User: The target is a DUF6514 family protein from Gemmiger, and the binder is a nanobody.

Target sequence: MSIFSCTYRITIQKKQVKIVYIYRAVRQELSTPETGPYATFGILALRLEAGQWQKVCLIADVSTSRSFAADLADRCTAGQLDPRQLNDVIEDALAF

Starting design: DVQLVESGGGLVQAGGSLRLSCAASGFTVSDYYMWWGRQAPGKGREWVSGIPSGRGATAYASSVKGRFTISRDNAKNTLYLQMNNLKPEDTALYYCARLDEENEDNFSAYWGQGTQVTVSS

Modelled complex:
Amino acid sequence: MSIFSCTYRITIQKKQVKIVYIYRAVRQELSTPETGPYATFGILALRLEAGQWQKVCLIADVSTSRSFAADLADRCTAGQLDPRQLNDVIEDALAF
Amino acid sequence: DVQLVESGGGLVQAGGSLRLSCAASGFTVSDYYMWWGRQAPGKGREWVSGIPSGRGATAYASSVKGRFTISRDNAKNTLYLQMNNLKPEDTALYYCARLDEENEDNFSAYWGQGTQVTVSS
């Protein structure tokens, strides 16, 4: 059982125009008292501001499969997912 | 060393087409997330389209979806932007960029110098 949460706190600015997000699978080296250190893949949401990508949200432990995490991230980018929905999208993908 | 060189810009009538190229050296284009951005005079930089490493889905800004197509040719290590049905609002300096995902500040990008696209009405 995984608990998914955004690990970055970034204020979503009001914008009069379209906000652009991309999603990237990122390798994570995590540790808990129960597991010790382990490797996994998370999904990082990035927002374009003034020519720079800002980290908006990281869901740190999505899947040990790079291809699963990368494909899911790429689909989130193609659909221009709102990062506030990222948790739900990931949970739905993992349920099936 | 990483270098990106854009070409293919020019003056074109509204409704016309252009194909931009971005020749990359110092790295393999297909290993990275690559994108096209543009900057019109007096405006901020705008993301236009992106292509992930591998076979992942491409993405487009809503203002260009359906008109622009991003692609790459791995044999030539080159990124492309096919621009159809051009509008005066598309007038801008167009540049390609590579996302730097290898360090803590993975927001860094390598940018080309850009190629000017001017769309006359």

How does this design sit on the target?

Advisor: All structures and outcomes here are computed predictions rather than experimental measurements. Numbering runs sequentially along each chain, with no antibody scheme.

The nanobody covers a set of strands and a neighbouring helix. On the strands, its CDR1 residues Tyr33 and Trp35 rest against the target, the first on Ile22 and Arg24, the second on Trp53. Framework Trp47 meets target Val20 and Trp53. In CDR3, Leu99 contacts target Ile22, Arg24, Leu46 and Trp53, and Phe107 lies against Leu46 and Lys55. The same loop's Glu101 forms a salt bridge with target Arg24, and its Glu104 makes a backbone hydrogen bond to Lys55. On the helix, CDR2 residues Pro52 and Ala59 touch target Asp74 and Thr77, respectively.

User: Does the F107R substitution tend to improve or spoil predicted binding?

Advisor: It spoils it badly. Phe107 in CDR3 lies against target Leu46 and Lys55, whereas the arginine variant has no reliable placement. A positive charge probably suits neither the leucine nor the like-charged lysine.

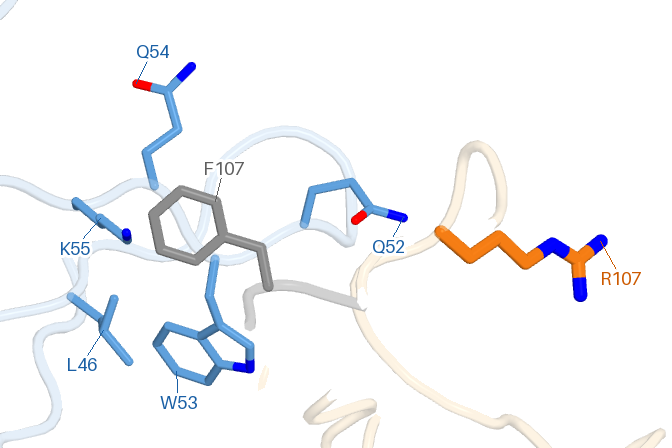
F107R laid onto the earlier pose near target Leu46, Trp53 and Lys55, with the old side chain gray, the new one orange and target residues blue. Here and below, any dashes link polar atoms that lie close in one sampled model; the text counts only contacts that most of the models share.

User: After F107S, does predicted binding go down?

Advisor: Yes, it goes down sharply, again with no dependable pose. Serine adds no charge, so the likely problem common to both variants is losing the ring that covers target Leu46 and Lys55.

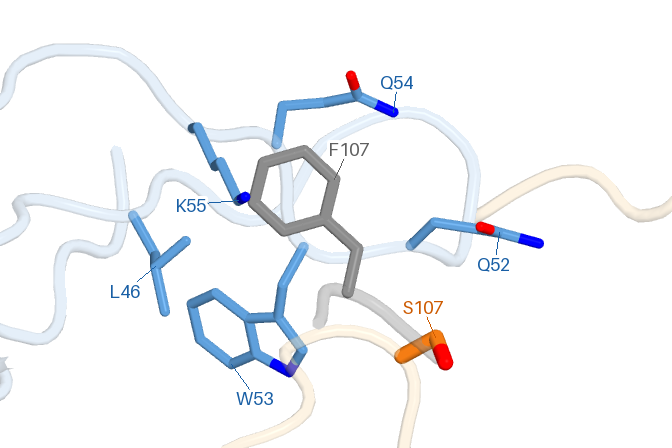
F107S with target Leu46, Trp53 and Lys55.

User: Does P52S help or hurt?

Advisor: It hurts predicted binding. Pro52 in CDR2 sits against target Asp74, and with serine the nanobody's position becomes uncertain. Proline may supply both a compact contact surface and a restraint on the loop.

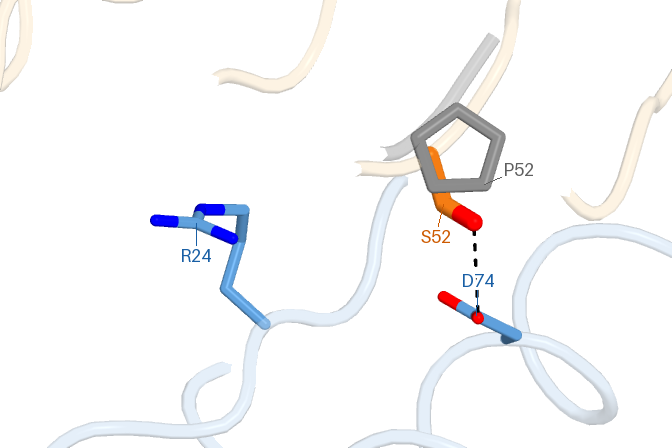
P52S with target Arg24 and Asp74.

User: Claim: the P52T variant is a better predicted binder than the running best. Agree or disagree?

Advisor: Disagree; it is predicted to bind worse. No trustworthy pose emerges, suggesting that threonine, though similar in size, cannot replace the proline ring against target Asp74.

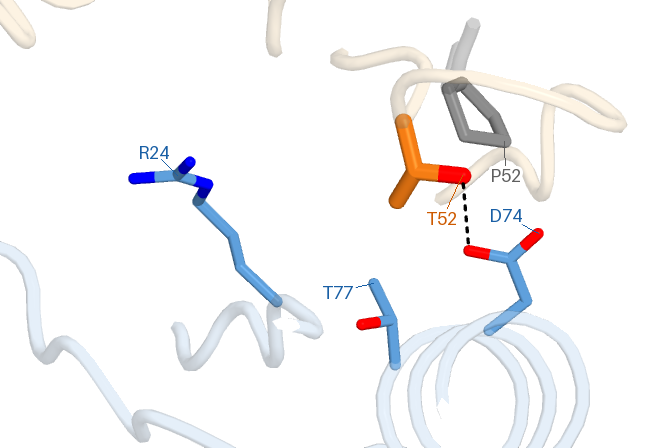
P52T with target Arg24, Asp74 and Thr77.

User: Is Y33N a favourable change?

Advisor: No, it is predicted to be very unfavourable. Tyr33 in CDR1 spans target Ile22 and Arg24, while the asparagine variant cannot be placed with confidence. A short polar amide presumably lacks the surface to cover both.

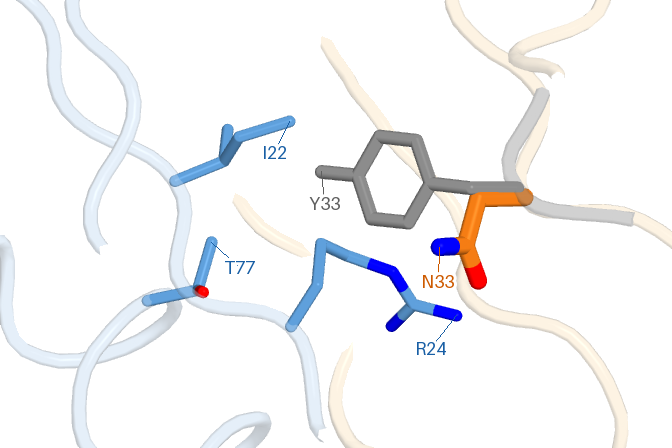
Y33N laid onto the earlier pose, with target Ile22, Arg24 and Thr77.

User: Does G56D tend to improve or spoil predicted binding?

Advisor: It seems to do neither. Gly56 in CDR2 grazes target Asp74, and aspartate finds no lasting partner. Binder Arg55 gains salt bridges with target Asp71 and Asp74, and binder Ala57 also meets Asp74. However, binder Tyr33 and Pro52 lose their contacts with target Arg24 and Asp74, so gains and losses may cancel.

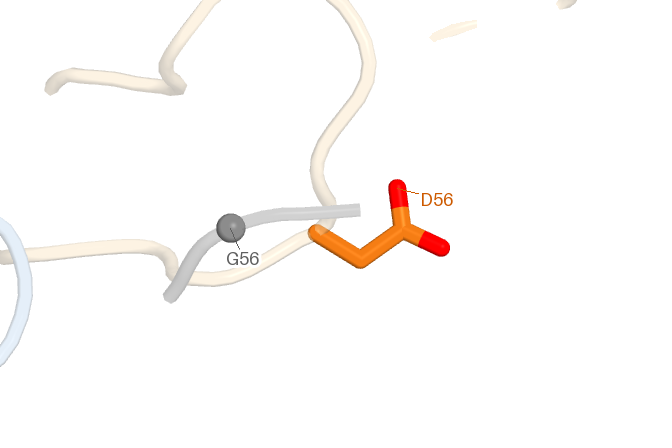
G56D, with the old binder laid onto the new pose and no target residue close enough to draw.

User: After P52A, does predicted binding go down?

Advisor: Yes, a long way. The proline's contact with target Asp74 gives way to an uncertain pose. Alanine is nonpolar too, so the ring's shape or rigidity probably matters. The contacts do not explain why alanine fares worse than serine or threonine.

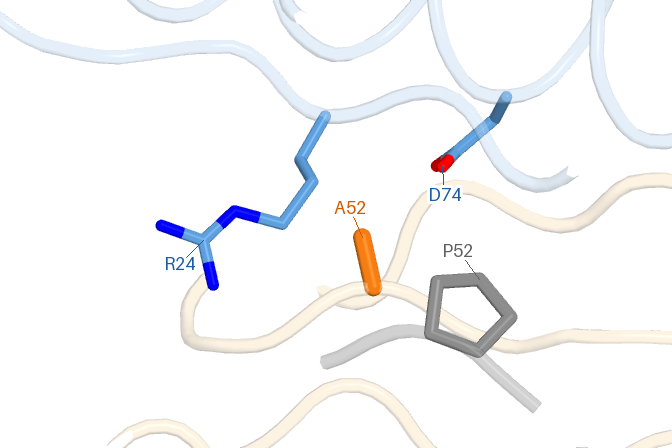
P52A with target Arg24 and Asp74.

User: Does N106T help or hurt?

Advisor: Neither, in the prediction. Asn106 in CDR3 only brushes target Lys55 and threonine holds no steady contact, so little seems at stake. The starting design remains the running best.

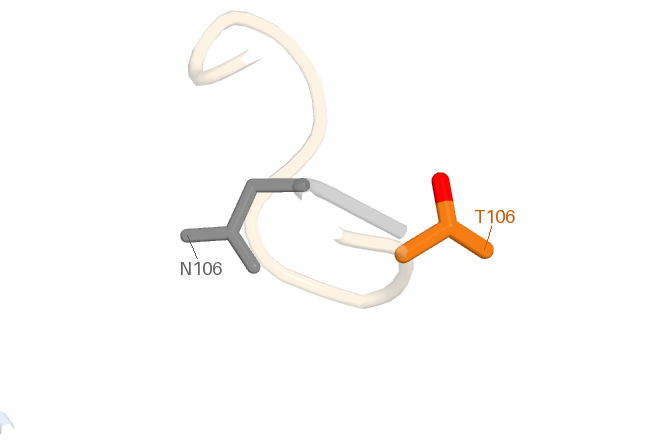
N106T, with the old binder laid onto the new pose and no target residue close enough to draw.

User: Claim: the E101V variant is a better predicted binder than the running best. Agree or disagree?

Advisor: Agree, it is predicted to bind better and becomes the running best. In CDR3, Glu101's salt bridge with target Arg24 is replaced by valine packing against that arginine. Binder Trp35, Trp47 and Glu104 also gain contacts with target Leu48, Ile22 and Leu58, respectively. A salt bridge must repay the cost of stripping water from its charges, and a small hydrophobic residue may sit more easily on these largely nonpolar strands.

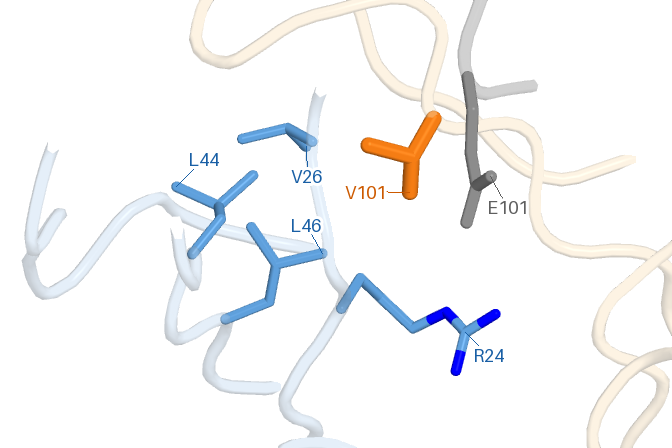
E101V with target Arg24, Val26, Leu44 and Leu46.

User: Is S53P a favourable change?

Advisor: Yes, it is predicted to be favourable, and it joins E101V in the running best. Serine and proline at this CDR2 position both just skim target Arg24, and binder Trp35 loses its contact with target Leu48, so the contacts do not explain the gain. Proline might stiffen the loop in a useful shape.

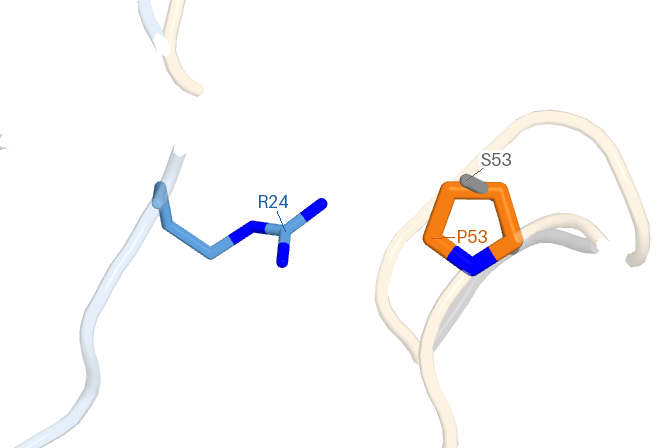
S53P with target Arg24.

User: Does A57K tend to improve or spoil predicted binding?

Advisor: It seems to do neither, so alanine stays. Ala57 in CDR2 lightly touches target Asp74 and Ala78. Lysine rests more fully on Ala78, and binder Trp35 regains target Leu48. The cost of ordering a long, flexible side chain may offset the extra packing.

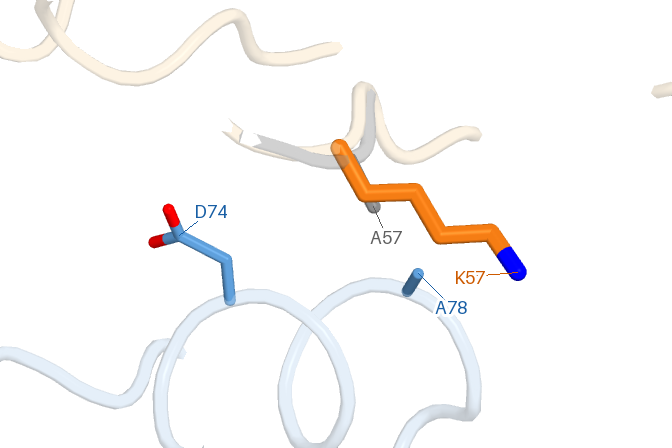
A57K with target Asp74 and Ala78.

User: After T58W, does predicted binding go down?

Advisor: Yes, it goes down. Both side chains at this CDR2 position scarcely reach target Ala78, while binder Arg45 gains a contact with target Gly51. These contacts leave the decline unexplained, though the bulky ring may be awkward for the loop to accommodate.

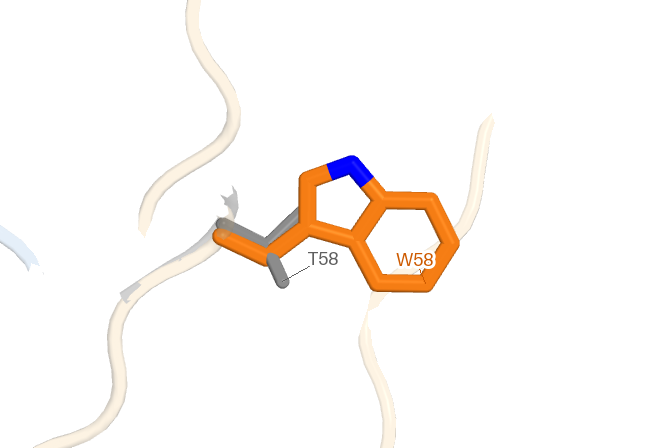
T58W, with no target residue close enough to draw.

User: Does D105A help or hurt?

Advisor: Neither, as modelled, and it is not kept. Asp105 in CDR3 makes only glancing contact with target Lys55, and alanine has no consistent partner. Despite the opposite charges, that pairing apparently contributes little.

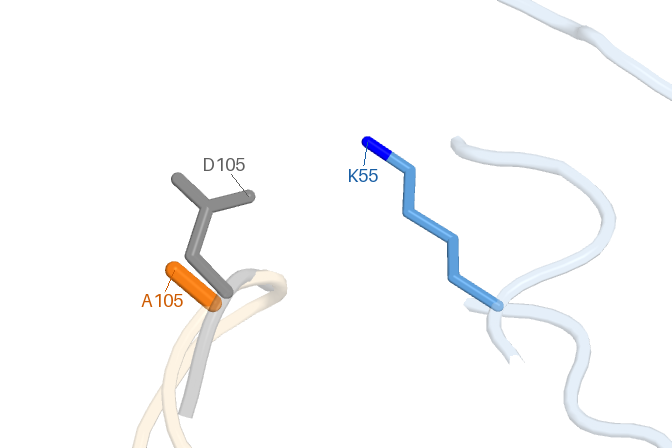
D105A with target Lys55.

User: Claim: the W35Y variant is a better predicted binder than the running best. Agree or disagree?

Advisor: Agree, it is expected to bind better, and it is carried forward with E101V and S53P. Tyrosine in CDR1 keeps the packing that tryptophan makes against target Trp53 and adds a hydrogen bond to that residue. This combination plausibly outweighs the loss of a hydrogen bond between binder Ser62 and target Lys18.

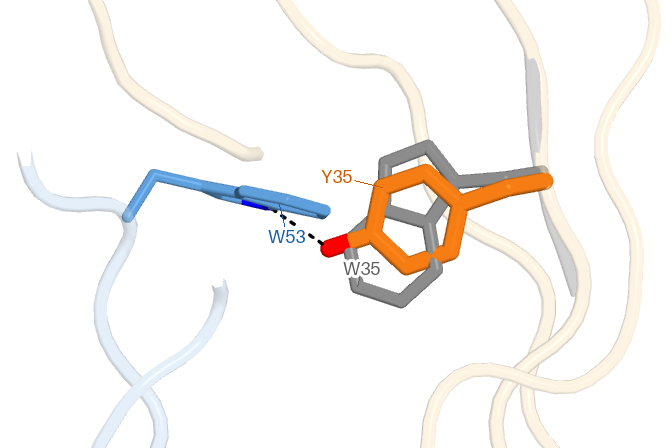
W35Y with target Trp53.

User: Is Y33V a favourable change?

Advisor: No, the prediction is strongly unfavourable. Valine keeps the tyrosine's contact with target Arg24 but loses Ile22. Binder Pro53 now leans on Arg24, while binder Trp47 loses target Ile22 and Trp53. Together with Y33N, this suggests that a broad ring here helps seat the nanobody, and that hydrophobicity alone is not enough.

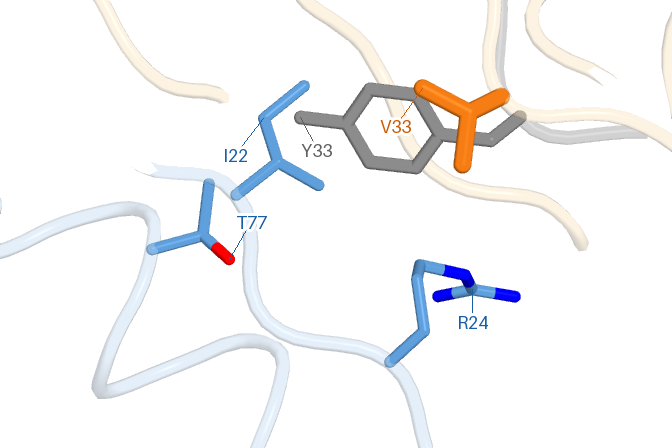
Y33V with target Ile22, Arg24 and Thr77.

User: Does P52Y tend to improve or spoil predicted binding?

Advisor: It spoils it severely. Tyrosine reaches target Ile22 and Thr77 in place of Asp74. Binder Trp47 trades target Ile22 and Trp53 for Leu48, and binder Ala59 loses target Thr77. The large ring appears to displace its neighbours, and like the smaller replacements it lacks proline's backbone restraint.

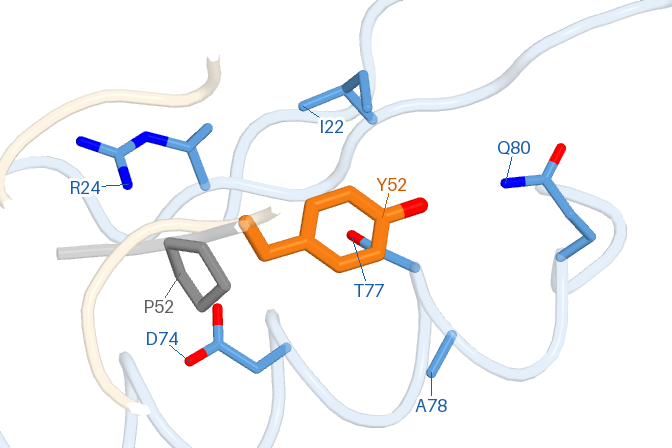
P52Y with target Ile22, Arg24, Asp74 and Thr77.

User: After T58V, does predicted binding go down?

Advisor: No, it stays level, and threonine is retained. Either residue only grazes target Ala78. Valine has much the same shape as threonine and tryptophan does not, so size may matter more here than the hydroxyl.

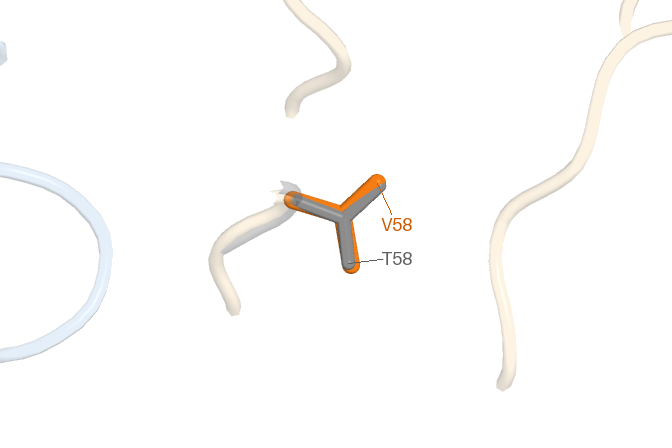
T58V, with no target residue close enough to draw.

User: Which design is best overall?

Advisor: The one carrying W35Y, S53P and E101V. It is predicted to bind far better than the start, although confidence in its modelled interface is moderate.

Final design: DVQLVESGGGLVQAGGSLRLSCAASGFTVSDYYMYWGRQAPGKGREWVSGIPPGRGATAYASSVKGRFTISRDNAKNTLYLQMNNLKPEDTALYYCARLDVENEDNFSAYWGQGTQVTVSS

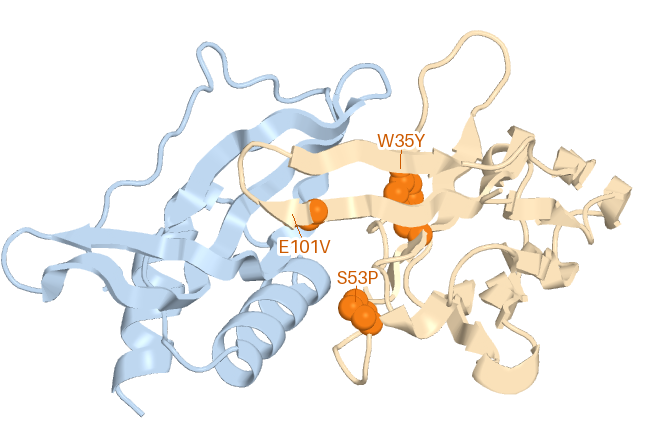
The whole final complex, with the target pale blue, the binder pale orange and side chains that differ from the start as orange spheres.

User: What does this target want from a binder?

Advisor: The predictions favour aromatic and nonpolar side chains across its strands. The binder's Tyr33 covers target Ile22 and Arg24, and its Phe107 covers target Leu46, Trp53, Gln54 and Lys55. Binder position 35 does better with a tyrosine that both packs and hydrogen bonds with target Trp53, and position 101 with valine rather than glutamate against target Arg24. In CDR2, proline is favoured at both 52, against the helix, and 53, possibly for rigidity.

Binder Trp47, Ala59 and Leu99 add packing, and Glu104 forms a salt bridge with target Lys55, though no variant tests these positions. The substitutions at marginal binder positions 56, 57, 105 and 106 make little predicted difference.

The predictions argue against small or charged replacements for the binder's Phe107, small ones for its Tyr33, replacing its Pro52, and adding bulk at position 58.